# Mutating a minibinder against a Myxococcota acetamidase

The target was an acetamidase from Myxococcota, possibly a single domain of it. Its binding site combined several strands with adjoining loops, and had both hydrophobic and charged residues.

Target sequence: MFQATLRQHYALEEVDLLVLEETYVGDVGPGDELTVALPDGTEAAFTVHDLAWGSAMNAHNPPLTLIVKGLKGAHPVAGAIVATPL

Starting minibinder, 64 residues: MKVKVEVEVEKIGDRIHYYLRFEADGEWMEFHFSLPEDASMEQVEALMLIDLESFLRFLERKRQ

Predicted complex (target, then binder):
């Protein structure tokens, strides 16, 4: 079970990057399927391809960015919920 | 303000690992990501900038 708040989205040619707020809870790993809320009230599903981690001096949570595939041009915005599907 | 940046790049198998260390004002953060060796430089550059922004946000919080 994973839940996070999106801080920023980068749409790159091959992948999308989802920069997460430090308030995320639970675990996520490569191969996981997640959803992100969209401004129109729907959700986009995607697959986590990889993770980019930070390591901070006694940070609450390490900085985390998801490297994902499958968003298909969806444009989630800051504040959107990223989570394990129900 | 001066930010010291160290970048270490290591190929392990078919992936390239990036280790970044940022240091300023007595504070530091380290970051790691790995990408397939054929990943575009666009991905590398974006992730490095994301890491720098994370460090700068960390510093801003520390300055209270």

The binder's third strand paired with the target's backbone at Trp53 and Ser55, while its helix lay across target residues including Tyr10, Leu12, Leu17 and Val19. Each step mutated the best design so far. All structures and changes in binding described here were computed, not measured.

## Step 1: Gln43 to His

The Gln43 to His variant looked like a worse binder than the starting design in the prediction, and was dropped. Both side chains reached from the helix to the target's Leu12 and Val15, but only glutamine hydrogen-bonded to its Glu14. Binder Glu42 also lost its bond to the target's Glu13 backbone, and a new bond from binder Glu53 to target Tyr10 apparently did not compensate.

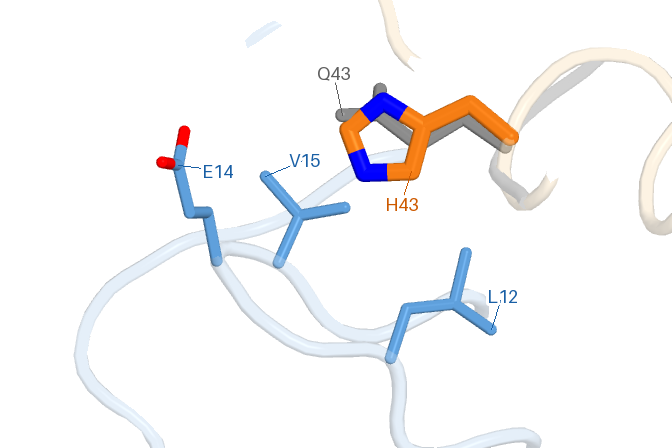
Gln43 to His, with the old side chain gray, the new one orange and target Leu12, Glu14 and Val15 blue. Here and below, any dashes link polar atoms that lie close in one sampled model; the text follows the consensus of the predictions, so the two can differ.

## Step 2: Ile50 to Val

The computed outcome of Ile50 to Val was no real change in binding, so isoleucine stayed. The shorter helix residue still touched the target's Tyr10 and Val19 but no longer its Leu17. Binder Glu53 gained a hydrogen bond to target Tyr10, while binder Gln43 lost its own to target Glu14.

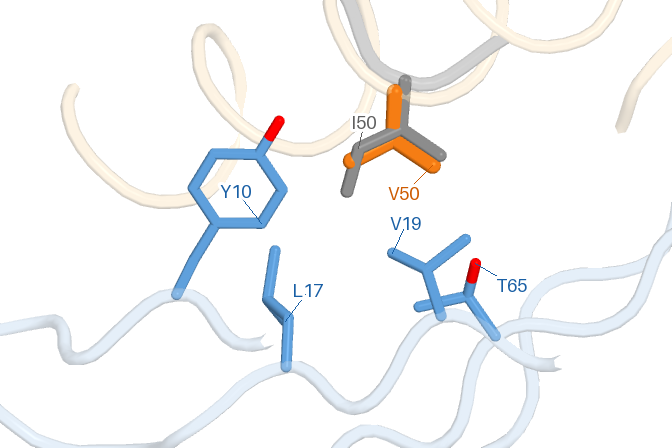
Ile50 to Val beside target Tyr10, Leu17, Val19 and Thr65.

## Step 3: Glu30 to Asp

Glu30 to Asp, in the binder's third strand, left predicted binding as it was and was not kept. Both residues bonded to the target's Ser55 backbone to backbone, which need not depend on side-chain length.

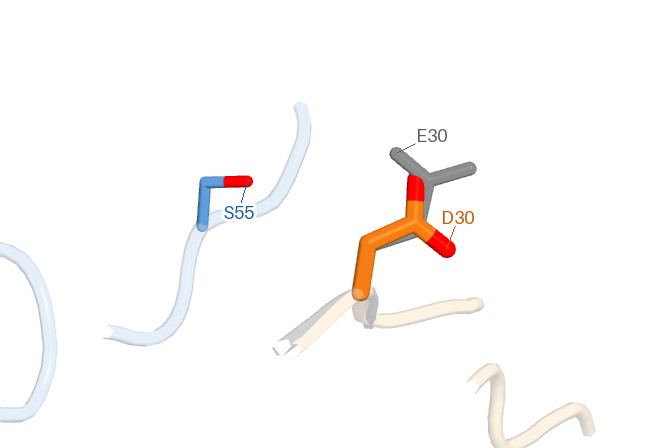
Glu30 to Asp beside target Ser55.

## Step 4: Ser34 to Pro

The Ser34 to Pro mutant was expected to bind more avidly than the starting design, and became the best design so far. Serine, in the third strand, had only grazed the target's Asp50, whereas proline rested against it. The ring may have helped by adding contact surface and stiffening the backbone. A hydrogen bond from binder Ser54 to target Arg7 was lost.

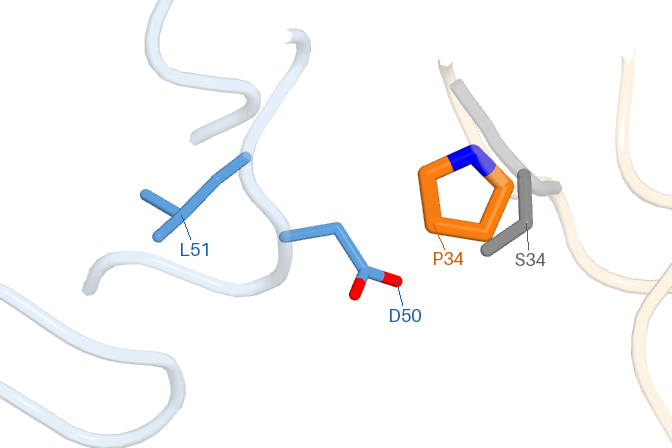
Ser34 to Pro beside target Asp50 and Leu51.

## Step 5: His32 to Tyr

With His32 to Tyr, the complex was predicted to form more readily, and the mutation was carried forward with Pro34. The backbone hydrogen bond to the target's Trp53 was unchanged, so the contacts did not explain the gain. Tyrosine's general preference for strands may have contributed.

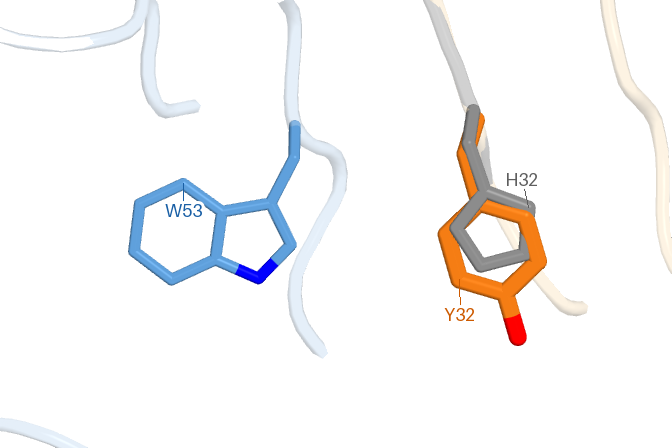
His32 to Tyr beside target Trp53.

## Step 6: Phe31 to Met

Phe31 to Met produced looser modelled binding than the best design so far, and was dropped. Phenylalanine had reached from the third strand to the target's Gly54 and Pro63; methionine kept only Pro63. A flat ring probably covered the exposed backbone at glycine better than a flexible chain did.

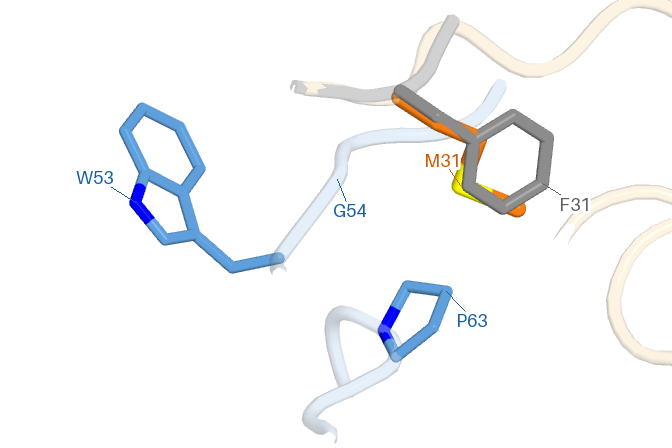
Phe31 to Met beside target Trp53, Gly54 and Pro63.

## Step 7: Ile50 to Phe

The Ile50 to Phe variant looked like a far worse binder in the prediction, and was discarded. Isoleucine had nestled among the target's Tyr10, Leu17 and Val19, but the variant could not be placed reliably on the target. The ring was plausibly too bulky for that space.

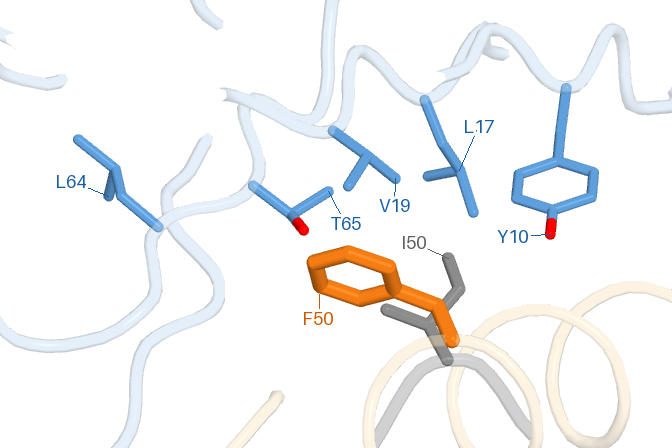
Ile50 to Phe with target Tyr10, Leu17, Val19, Leu64 and Thr65.

## Step 8: Arg15 to Pro

The predicted outcome of Arg15 to Pro was a large loss of binding, so arginine stayed. Its salt bridge from the second strand to the target's Asp50 vanished, and proline made no lasting contact. Proline also lacks a backbone NH and may have distorted the strand, so the lost charge was not necessarily the whole cause.

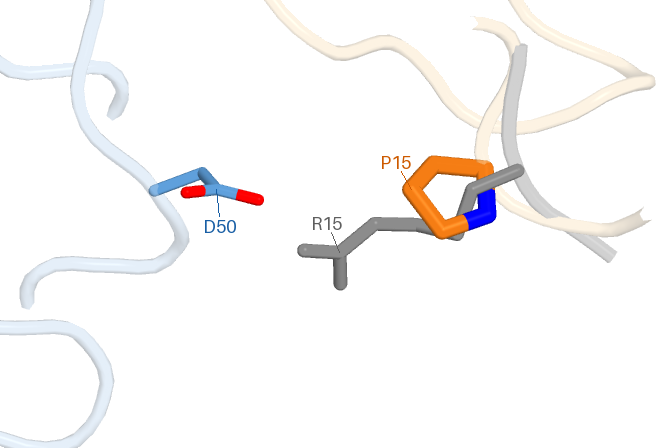
Arg15 to Pro beside target Asp50.

## Step 9: Phe31 to Gln

Phe31 to Gln greatly weakened computed binding and was not kept. Glutamine still touched the target's Gly54 but lost its Pro63. As with methionine, only part of the ring's footprint was covered, and a polar amide probably suited this nonpolar spot even less.

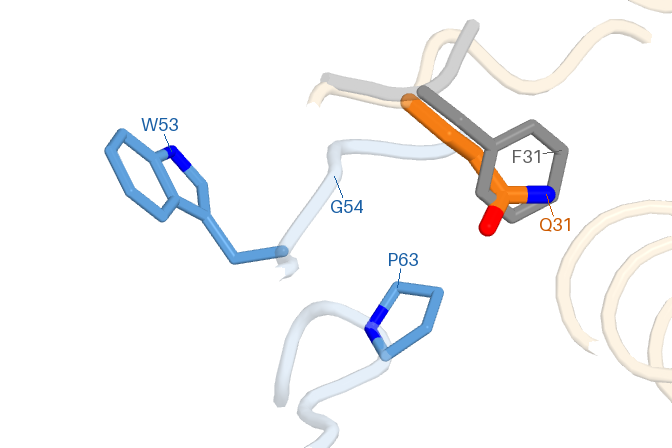
Phe31 to Gln beside target Trp53, Gly54 and Pro63.

## Step 10: Glu30 to Lys

The Glu30 to Lys mutant was expected to bind about as well as the best design so far, and was not adopted. The backbone bond to the target's Ser55 survived the charge reversal, suggesting again that this position worked through its main chain.

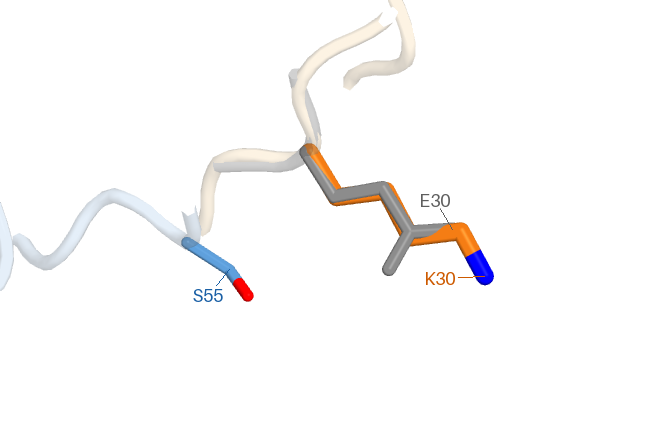
Glu30 to Lys beside target Ser55.

## Step 11: Phe33 to Trp

With Phe33 to Trp, the complex was predicted to form far less readily, so phenylalanine stayed. Either ring touched the target's Ala52, but with tryptophan, binder Pro34 lost contact with target Asp50. The larger ring may have pushed this stretch of the third strand away.

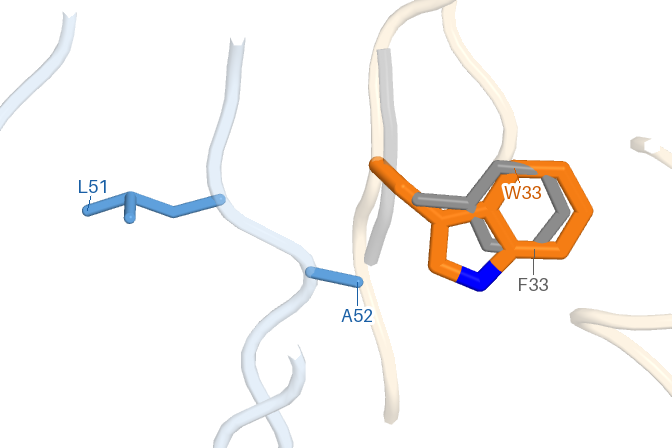
Phe33 to Trp beside target Leu51 and Ala52.

## Step 12: Phe31 to Met and Lys62 to Leu

Phe31 to Met with Lys62 to Leu produced much looser modelled binding, and both were dropped. Methionine again lost the target's Gly54, while helix position 62 had no stable target contact before or after. The contact changes matched those of methionine alone and did not explain the larger loss.

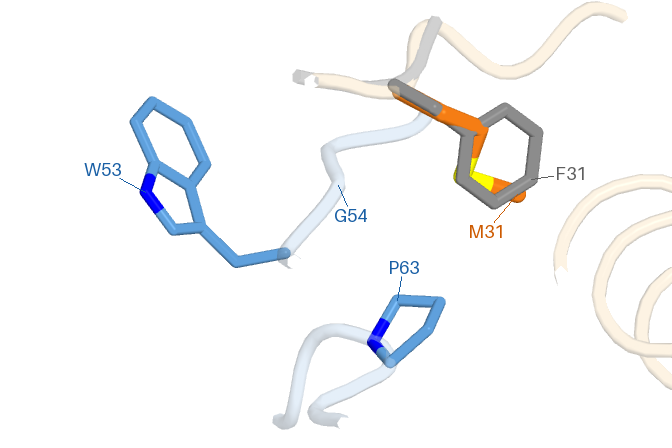
Phe31 to Met with target Trp53, Gly54 and Pro63.

## Step 13: Glu30 to Asp and Ser54 to Asp

The variant with Glu30 to Asp and Ser54 to Asp looked like a better binder in the prediction, and both were carried forward. On the helix, Ser54 had lacked a lasting contact, whereas Asp54 formed a salt bridge with the target's Arg7 and touched its Pro63. An acid plausibly suited this spot, where binder Arg57 lay close to that same arginine. Binder Asp30 added a backbone hydrogen bond to target Ser55, and binder Phe58 shifted from target Ala56 to Met57.

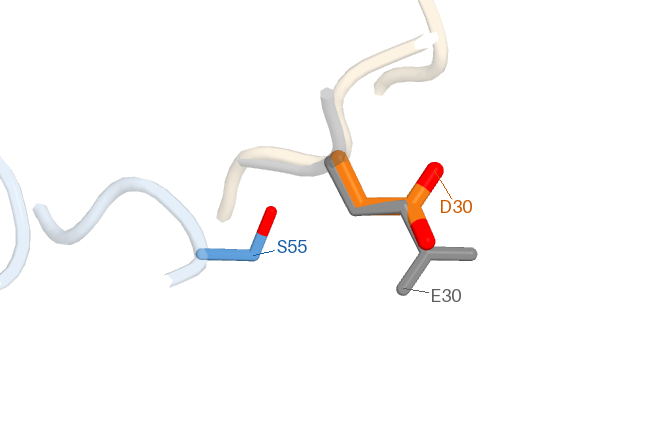
Glu30 to Asp with target Ser55.

## Step 14: Leu47 to Met and Phe58 to Met

The computed outcome of Leu47 to Met with Phe58 to Met was a large loss of binding, and neither helix mutation was kept. Met47 preserved leucine's contact with the target's Leu17, but Met58 lost the ring's contact with target Met57. Binder Glu42 and Gln43 also lost contacts with a target loop. Neither mutation could be blamed separately.

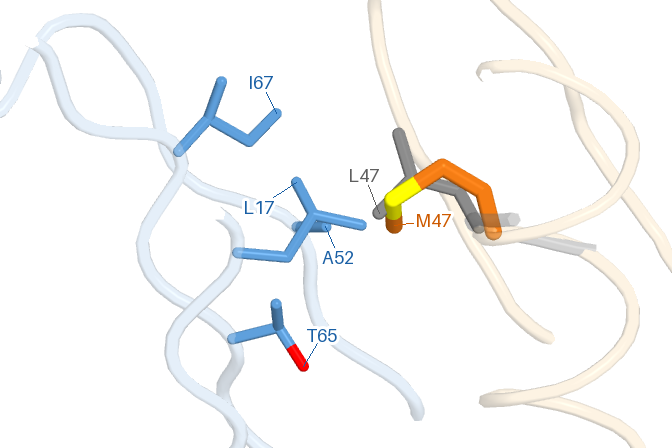
Leu47 to Met beside target Leu17, Ala52, Thr65 and Ile67.

## Step 15: Asp30 to Glu

Asp30 to Glu left predicted binding essentially unchanged, so aspartate remained. Glutamate made the same backbone bonds to the target's Ser55. Because this reversal retained binder Asp54, it pointed to Ser54 to Asp as the source of the gain in step 13.

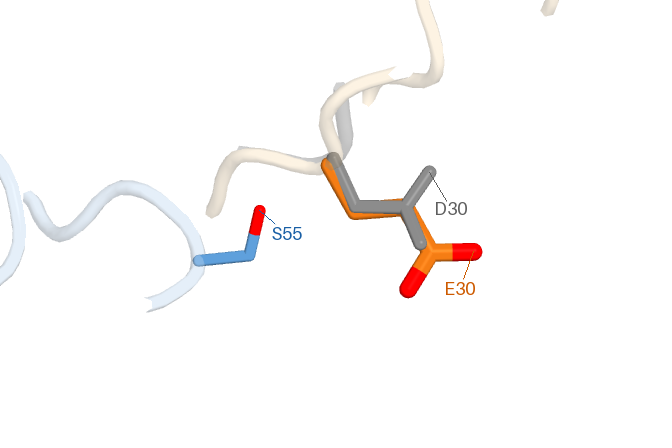
Asp30 to Glu beside target Ser55.

## Step 16: Pro34 to Ser and Phe58 to Tyr

The mutant with Pro34 to Ser and Phe58 to Tyr was expected to bind less avidly, and was dropped. Serine only brushed the target's Asp50, and tyrosine lost the contact with its Met57, although binder Leu47 newly reached target Ile67. Undoing step 4 probably contributed; tyrosine's share was unresolved.

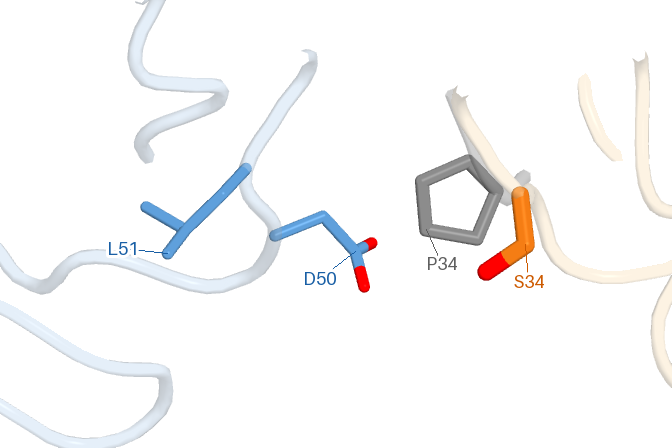
Pro34 to Ser beside target Asp50 and Leu51.

## Step 17: Met29 to Leu and Pro34 to Asn

With Met29 to Leu and Pro34 to Asn, the complex was predicted to form far less readily, and the pair was discarded. Leucine gave up methionine's contact with the target's Pro63 and only skimmed its Ala56, while asparagine lost target Asp50. Binder Tyr32 also lost its backbone bond to target Trp53, suggesting that the two mutations together disturbed the strand pairing.

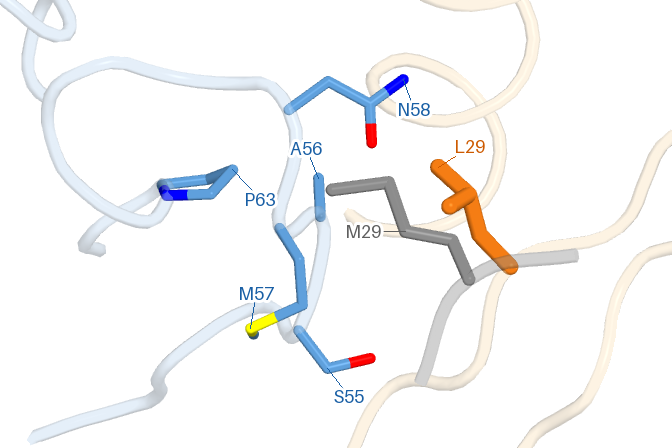
Met29 to Leu beside target Ser55, Ala56, Met57, Asn58 and Pro63.

## Step 18: Glu42 to Trp and Ala46 to Glu

Glu42 to Trp with Ala46 to Glu produced much looser modelled binding, and neither was kept. Both original helix residues had touched the target's Leu12, and Glu42 had bonded to the target's Glu13 backbone. Tryptophan found no stable partner, and Glu46 met target Tyr10 instead. The larger side chains may have unseated the helix, since binder Ile50 also lost target Leu17.

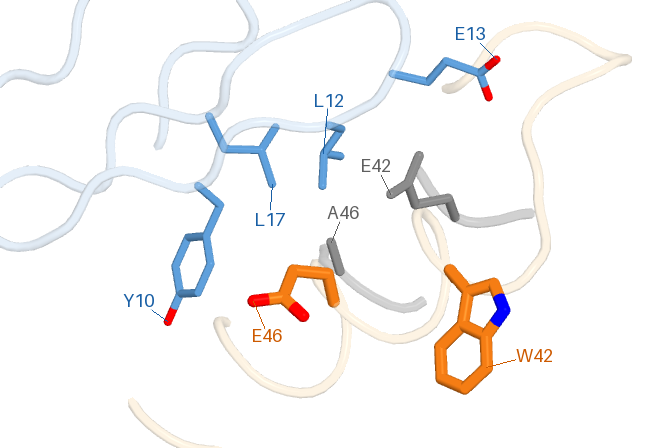
Glu42 to Trp and Ala46 to Glu beside target Tyr10, Leu12, Glu13 and Leu17.

## Step 19: Arg15 to Tyr and Ile50 to Asn

The variant with Arg15 to Tyr and Ile50 to Asn looked like a far worse binder in the prediction, and was dropped. No dependable bound arrangement emerged. Removing the charge that paired with target Asp50 and putting an amide against target Tyr10, Leu17 and Val19 could each have contributed.

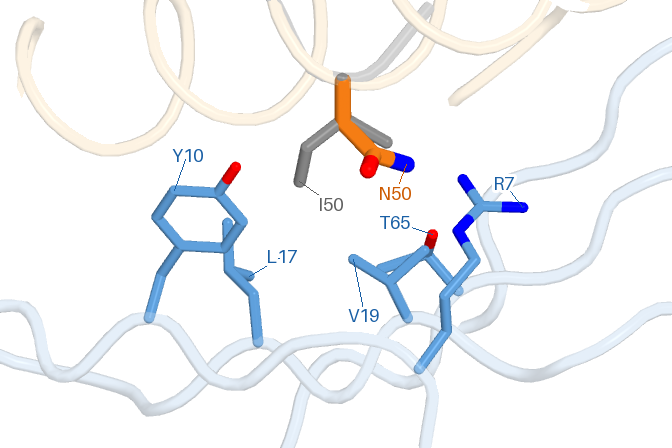
Ile50 to Asn, with the variant laid onto the earlier design's pose, beside target Arg7, Tyr10, Leu17, Val19 and Thr65.

## The final design

The best design overall came from step 13 and carried Glu30 to Asp, His32 to Tyr, Ser34 to Pro and Ser54 to Asp. It was predicted to bind far better than the starting design, with a confidently modelled interface.

Final sequence: MKVKVEVEVEKIGDRIHYYLRFEADGEWMDFYFPLPEDASMEQVEALMLIDLEDFLRFLERKRQ

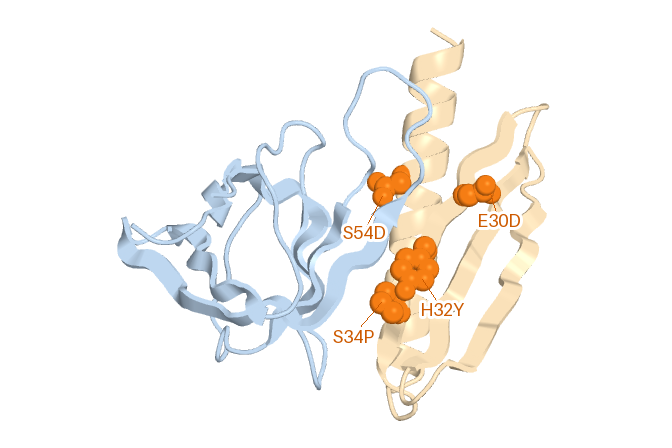
The final complex, with the target pale blue, the binder pale orange and side chains that differ from the start as orange spheres.

## What this target wants from a binder

The predictions favored a binder strand paired with the target's Trp53 and Ser55. Along it they preferred Phe31 over target Gly54, tyrosine at 32, Phe33 against target Ala52 and Pro34 against target Asp50. Binder position 30 accepted glutamate, aspartate or lysine.

On the helix, they favored a compact, branched hydrophobic residue at 50, glutamine at 43 beside target Glu14, and aspartate at 54 facing target Arg7. The best model also kept binder Glu42 and Ala46 on target Leu12, binder Leu47 on target Leu17 and binder Phe58 on target Met57, though these were mutated only in pairs. Binder Arg15 paired with target Asp50, and the untested binder Arg57 and Arg61 with target Glu21 and Glu22.

The predictions disfavored larger aromatic side chains at binder positions 33 and 50, flexible or polar replacements for the ring at 31, histidine at 43 and proline at 15.